# Tuning an antibody Fv against a DUF5615 protein

The binder covered a largely helical face of a DUF5615 domain-containing protein from Acidimicrobiaceae, where exposed hydrophobic side chains lay among glutamates and arginines. All structures and binding effects here were computed, and none was measured.

Target: MKLLLDENLSRRMLGILEPYFPESSHVSFVGLEGAKDTEIWSFAGESNFVIVTRDSDFSELAALHGPPPKVIVLQISNCRWRDMASPIIKKHSNHSGPSTT

Starting Fv: VH: EVQLQESGPSLVKPSQTLSLTCSVTGDSVTRNLWSWIRKFPGNKLEYMGYINFLARTAYHPSLKSRISITRDTSKNQYYLQLNSVTTEDTATYYCARGRGEYWGQGTSVTVSS VL: DIVLTQSPATLSVTPGDSVSLSCRASQSVEIALHWYQQKSHESPRLLIKYATNLNSGIPSRFSGSGSGTDFTLSINSVETEDFGMYFCQQIYTKISTFGGGTKLEIK

Folding the sequences together gives this model.
Amino acid sequence: MKLLLDENLSRRMLGILEPYFPESSHVSFVGLEGAKDTEIWSFAGESNFVIVTRDSDFSELAALHGPPPKVIVLQISNCRWRDMASPIIKKHSNHSGPSTT
Amino acid sequence: EVQLQESGPSLVKPSQTLSLTCSVTGDSVTRNLWSWIRKFPGNKLEYMGYINFLARTAYHPSLKSRISITRDTSKNQYYLQLNSVTTEDTATYYCARGRGEYWGQGTSVTVSS
Amino acid sequence: DIVLTQSPATLSVTPGDSVSLSCRASQSVEIALHWYQQKSHESPRLLIKYATNLNSGIPSRFSGSGSGTDFTLSINSVETEDFGMYFCQQIYTKISTFGGGTKLEIK
Repeated sequence: MKLLLDENLSRRMLGILEPYFPESSHVSFVGLEGAKDTEIWSFAGESNFVIVTRDSDFSELAALHGPPPKVIVLQISNCRWRDMASPIIKKHSNHSGPSTT
Repeated sequence: EVQLQESGPSLVKPSQTLSLTCSVTGDSVTRNLWSWIRKFPGNKLEYMGYINFLARTAYHPSLKSRISITRDTSKNQYYLQLNSVTTEDTATYYCARGRGEYWGQGTSVTVSS
Repeated sequence: DIVLTQSPATLSVTPGDSVSLSCRASQSVEIALHWYQQKSHESPRLLIKYATNLNSGIPSRFSGSGSGTDFTLSINSVETEDFGMYFCQQIYTKISTFGGGTKLEIK
């Protein structure tokens, strides 16, 4: 499983996440800085990424199009980027379910 | 097991266009970001630019007026064109997946009369 | 442009020595820094991703540290196969830049 972090997540999370999820990346590193959500969606589906996001913008795309890609929505507010990485690493943070994929 | 292989001329005359091909196996040029990087005599590396899966390109500012990176998805290849070359463009040219996660073996290009 | 300054330019060591190679960025690149080894007549080989993450297949004697502007590649107990050029690369901006390299050579 490889993760694609959206613009609202810190690039620094890759320092912690990438060893657990090899080949994970951030939209800024794959030439998608400033890209539309539909473009990020298409890239993630074609390239076998799971989208990781803090908000529901991708949930609407998942509801409309279905998986792939799968989406992990972080429902953690008011915390540091280090604290956001831990739930993802807890091994069974699979896909965020049909409604977000 | 991704493999990248550069091909093209080893000698180009000044003012001509340098054209190189990168052949990709084990991955698709439609899925990732694909780069051209060159190494000058004296071990100086320069990132020339990329093409991503949306066919968006970005180029080094000093090259922007004369560089073009394109792809052919049916051949699983991407290309470098560098117009109006001078002897200062003499280098080993590499294609690379991502910003440098995998490199081709490189092709030596000399620009000389 | 983000300038990466590598020091020293050349480092002469005996196998078994431990060494540190420096890469300093002209502005913060966060953790967006990679380290490469390039031996004569070979392509660059990725050693360290994102400042600290050892790439698959790279011996554990290699390690990376730092963030922001100051980065270090460490080689614990240099082996004869480690001699060659070492480069840092920032991927923080759309157009990457590389450091000028450090040559690791036998004393």

HC and LC mark the binder's heavy and light chains, each numbered sequentially. A script chose the swaps, and each step was built on and compared with the running best.

## The heavy-chain CDR2 loop

Step 1 was HC F53W, where the phenylalanine had packed against target L32 and F43. The predicted effect on binding was detrimental. Tryptophan reached the same two residues, so its extra bulk apparently bought nothing.

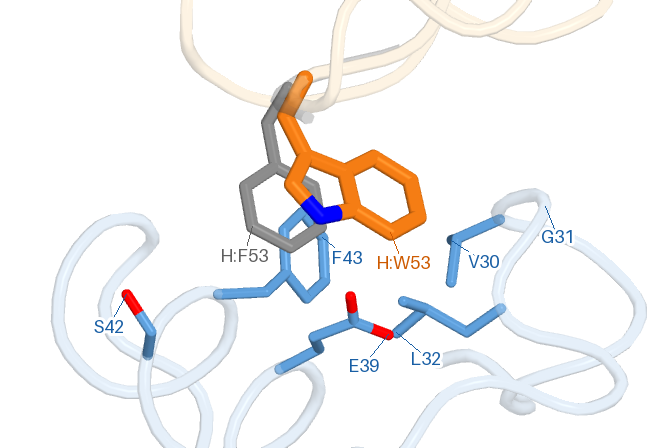
HC F53W near target L32, S42 and F43, with the old side chain gray, the new one orange and target residues blue. Here and below, any dashes link polar atoms that lie close in one sampled model; the text counts only contacts that most of the models share.

Step 2, HC L54H, replaced a leucine lying against target E39. This binder was predicted to underperform the running best. Histidine still met E39, so the contacts offered no clear explanation.

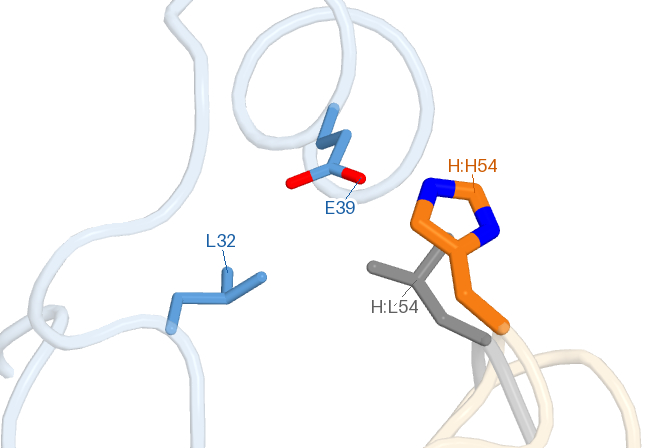
HC L54H beside target L32 and E39.

Step 3 swapped that same leucine beside target E39 for tryptophan, HC L54W. What this did in the model was reduce binding. The ring added a contact with target L32, but together with the histidine result, this suggested that the spot suited an aliphatic side chain better than a ring.

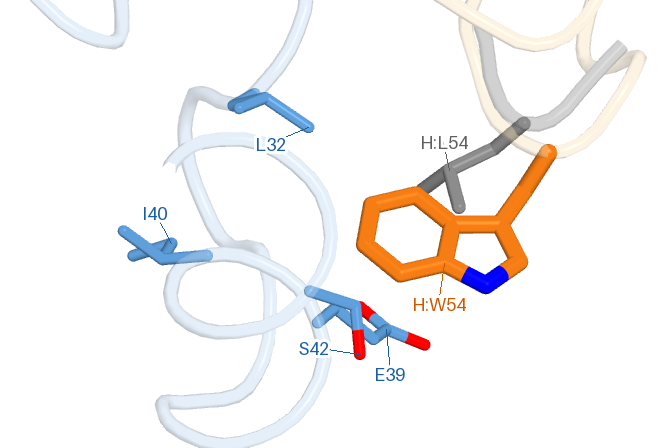
HC L54W with target L32, E39, I40 and S42.

## Around target F29 and R11

Step 4 paired HC L54Y, again next to target E39, with LC Y50D, whose tyrosine had covered target L14, E18 and F29. Introducing the pair sharply lowered predicted affinity, and no reliable complex emerged. Trading a broad ring for a negative charge near E18 was a plausible cause, though the HC swap could have contributed.

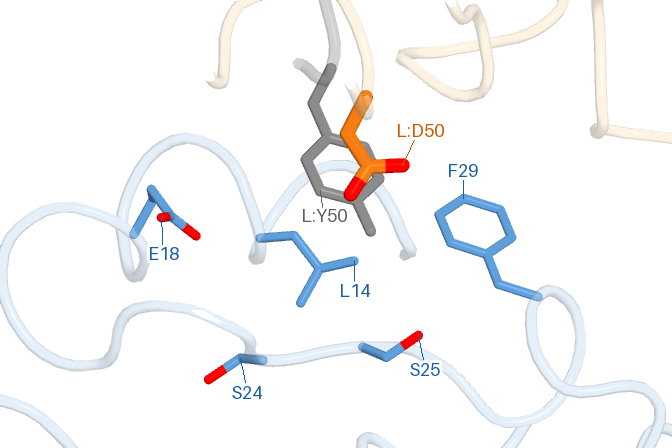
LC Y50D with target L14, E18 and F29.

Step 5, LC I91V, shortened an isoleucine resting on target F29. The computed effect on binding was strongly detrimental, leaving the Fv without a dependable placement. Valine is only one carbon smaller, so close packing on F29 probably mattered a great deal.

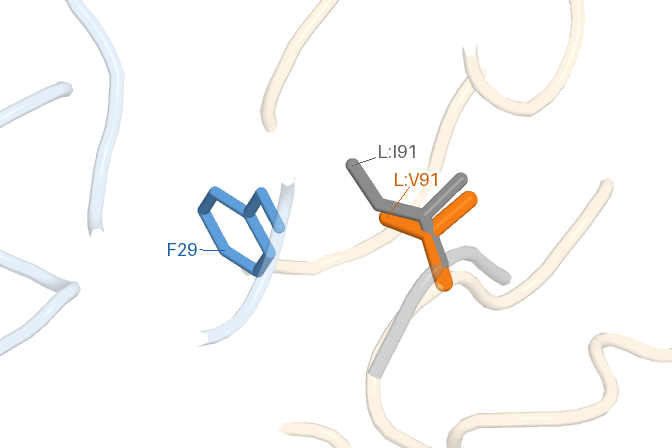
LC I91V beside target F29.

Step 6 combined LC I31D and LC N53Y, whose original side chains had leaned on target R11 and P19, respectively. This binder was predicted to fall far below the running best. Its pose was too uncertain to read. Aspartate might have seemed a natural partner for arginine, but it sacrificed hydrophobic surface, while tyrosine may have crowded the helix. Neither swap could be blamed individually.

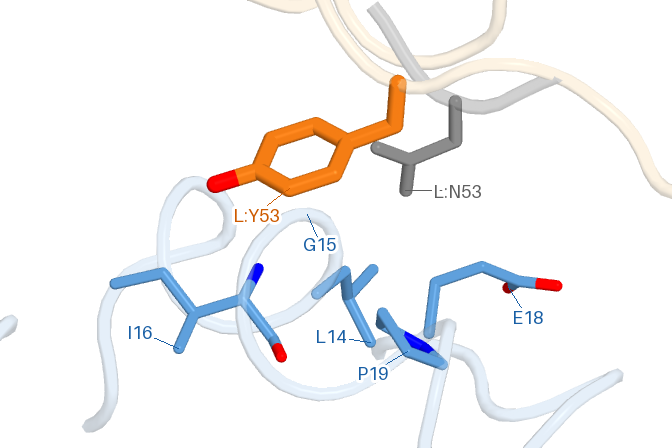
LC N53Y near target G15, E18 and P19.

Step 7 made HC L33I, at a contact with target V30, and LC E30Y, at a salt bridge with target R11. What the pair did was greatly reduce modelled binding. With no trustworthy pose, both the loss of the charge pair and isoleucine's different branching remained suspects.

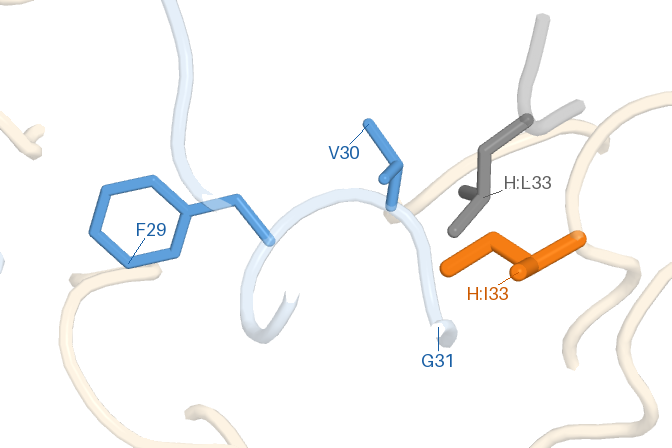
HC L33I with target F29, V30 and G31.

Step 8 was LC Y92K, where the tyrosine had only grazed target R11 and F29. Introducing lysine kept predicted affinity about level, and the swap was not retained. It put a positive charge near R11, apparently tolerable because a flexible side chain can turn toward solvent.

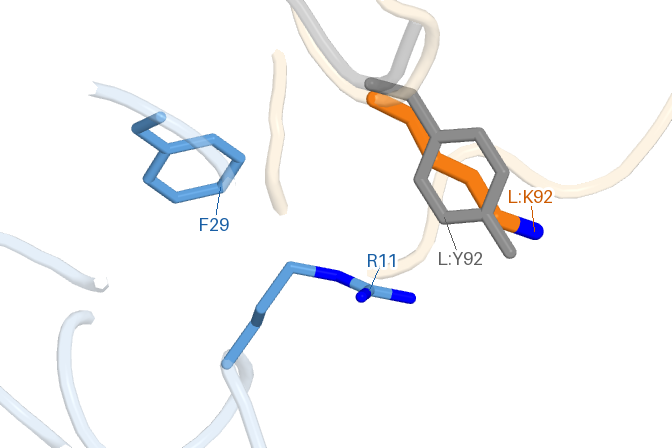
LC Y92K near target R11 and F29.

## Heavy-chain CDR1 and the helix bearing E46

Step 9, HC R31S, removed an arginine that had hydrogen-bonded to the backbone of target E46. The predicted effect on binding was favorable, making this the running best. The serine's backbone bonded to target S47. HC F53 left target L32 and picked up S42 and E46, while HC L54 took over L32. The smaller residue may have let the neighboring loop settle against the helix.

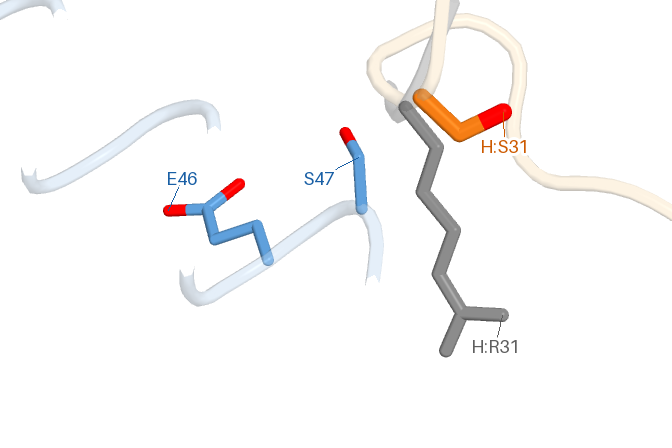
HC R31S with target E46 and S47.

Step 10 combined HC S31K, at that new bond to target S47, with LC I91F, at the F29 contact. This binder was predicted to roughly match the running best, and neither swap was kept. Lysine lay along target E46 and bonded to its backbone, and phenylalanine stayed on F29. HC N52 and LC Y50 gained hydrogen bonds to the target backbone, but HC F53 returned to L32 and HC R97 lost a salt bridge to target E23. Gains and losses may have cancelled.

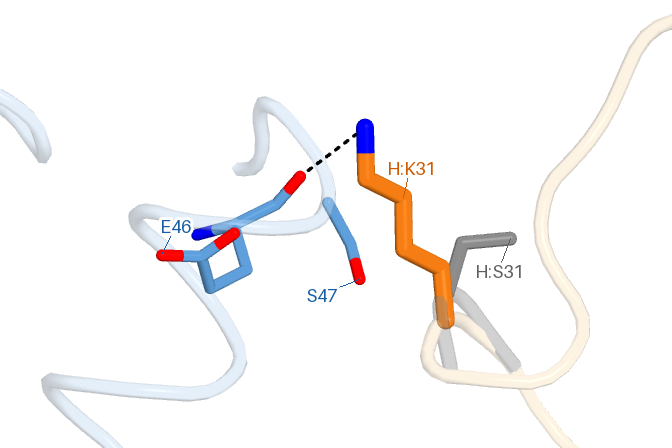
HC S31K with target E46 and S47.

## The CDR3 loops and nearby positions

Step 11, HC E101Y, changed a residue with no persistent target contact. What it did was reduce predicted binding. Tyrosine found no steady partner either. Elsewhere, LC I31 came off target R11, and HC R99 and LC N53 lost hydrogen bonds to the backbone of target F29 and L14. The effect was presumably indirect, perhaps through loop shape.

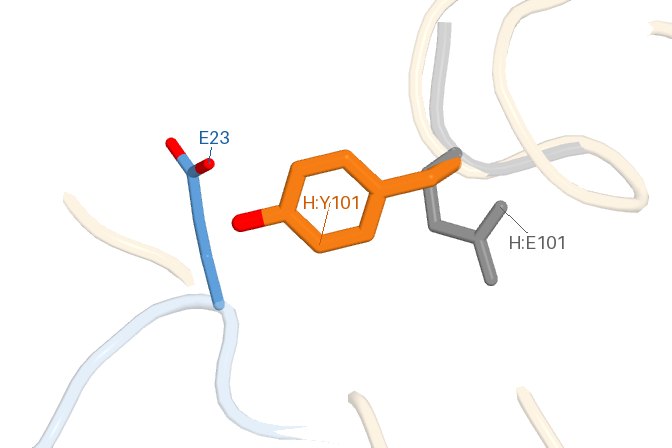
HC E101Y near target E23.

Step 12 was HC A58V, another position without a stable target contact. Introducing valine raised predicted affinity, and this became the running best. It made no lasting contact, and the same two backbone hydrogen bonds disappeared as in step 11, so the contacts did not explain the gain. Better packing within the antibody was one possibility.

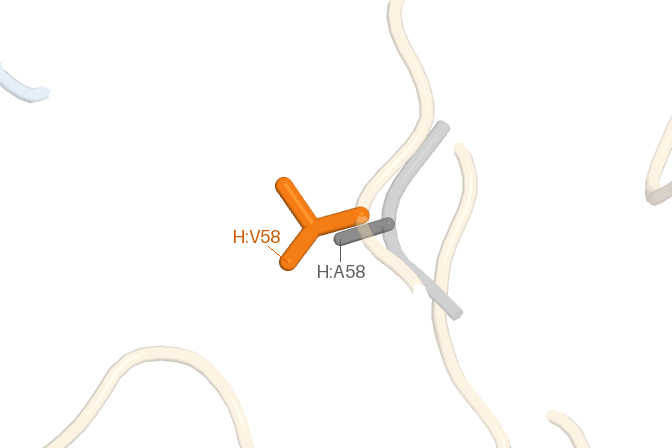
HC A58V, with no target residue close enough to be drawn.

Step 13 joined HC R99F, whose arginine was then bonded to the backbone of target S28, with LC I91F, at the F29 contact. The computed effect on binding was favorable, and both swaps were carried forward. Both new rings packed on F29. LC N53 gained a hydrogen bond to target E18, while HC S31 lost its bond to S47. Enclosing an exposed phenylalanine from both chains probably helped, although neither swap was tested alone.

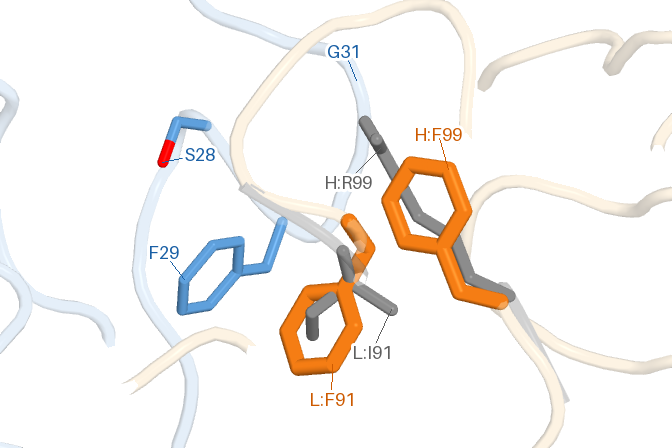
HC R99F and LC I91F with target S28, F29 and G31.

## From target F29 to F43

Step 14 made HC L33F, where leucine had touched target V30, and LC Y50F, where tyrosine had spanned target L14, E18 and F29. This binder was predicted to badly underperform the running best. LC F50 kept all three partners, and HC F33 reached F29 as well as V30. However, HC N52 stopped packing on target G31, and HC F53 slipped from S42 and E46 to L32. The larger ring may have displaced the CDR2 loop, or the missing hydroxyl may have mattered.

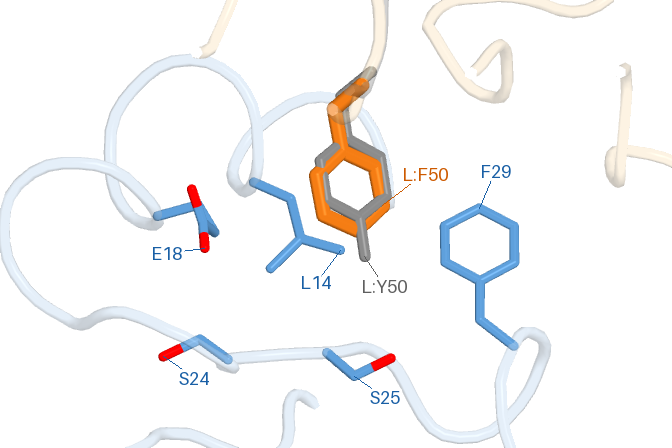
LC Y50F with target L14, E18 and F29.

Step 15 combined HC S31K, at a serine now just brushing target F43, S47 and F49, with LC F91P, at a ring on target F29. What these swaps did was cut predicted binding sharply, leaving no credible pose. Lysine had been tolerated in step 10, so proline was the likelier cause, since it removed the ring and constrained the backbone.

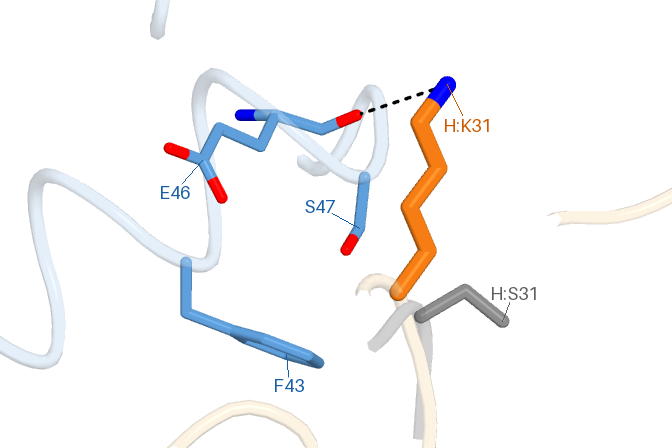
HC S31K near target F43, E46 and S47.

Step 16 paired HC S31F, at the same lightly engaged serine, with HC N52S, whose asparagine had packed on target G31 and bonded to its backbone. Introducing them greatly lowered predicted affinity. The phenylalanine contacted target F43 and E46, but HC S52 scarcely reached V30 and G31. HC Y50 also lost G31, and HC F53 lost E46. Losing the asparagine's anchor, adding bulk, or both could have unseated the loop.

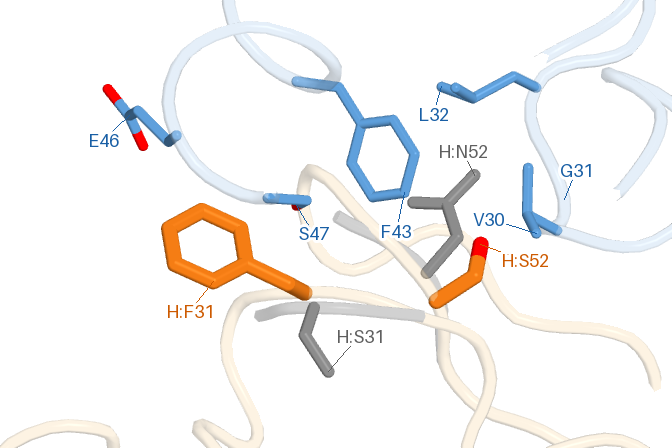
HC S31F and N52S with target V30, G31, F43 and E46.

## What the predictions favored

The best design came from step 13 and carried HC R31S, A58V and R99F plus LC I91F. It was predicted to bind far better than the start, with a confidently modelled interface.

Final Fv: VH: EVQLQESGPSLVKPSQTLSLTCSVTGDSVTSNLWSWIRKFPGNKLEYMGYINFLARTVYHPSLKSRISITRDTSKNQYYLQLNSVTTEDTATYYCARGFGEYWGQGTSVTVSS VL: DIVLTQSPATLSVTPGDSVSLSCRASQSVEIALHWYQQKSHESPRLLIKYATNLNSGIPSRFSGSGSGTDFTLSINSVETEDFGMYFCQQFYTKISTFGGGTKLEIK

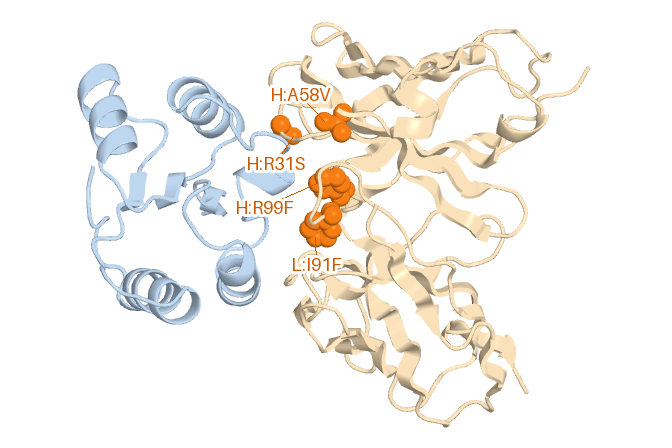
The final complex, with the target pale blue, the binder pale orange and side chains changed from the start as orange spheres.

Above all, the predictions favored hydrophobic cover for target F29, supplied by HC F99 and LC A32, Y50 and F91. Along target V30 to E46, they favored leucines at HC 33 and 54, asparagine at HC 52 for the G31 backbone, and phenylalanine at HC 53, with a small serine at HC 31. Complementary charges ringed the site: LC E30 and K49 met target R11 and E18, and HC R56 and R97 met target E39 and E23. Valine at HC 58 and glutamate at HC 101 were preferred for less obvious reasons.

The swaps to avoid were a smaller residue at LC 91, tryptophan at HC 53 and rings at HC 54. Changes at HC 33 and 52 and LC 30, 31, 50 and 53 also looked risky, though they were tested only in pairs.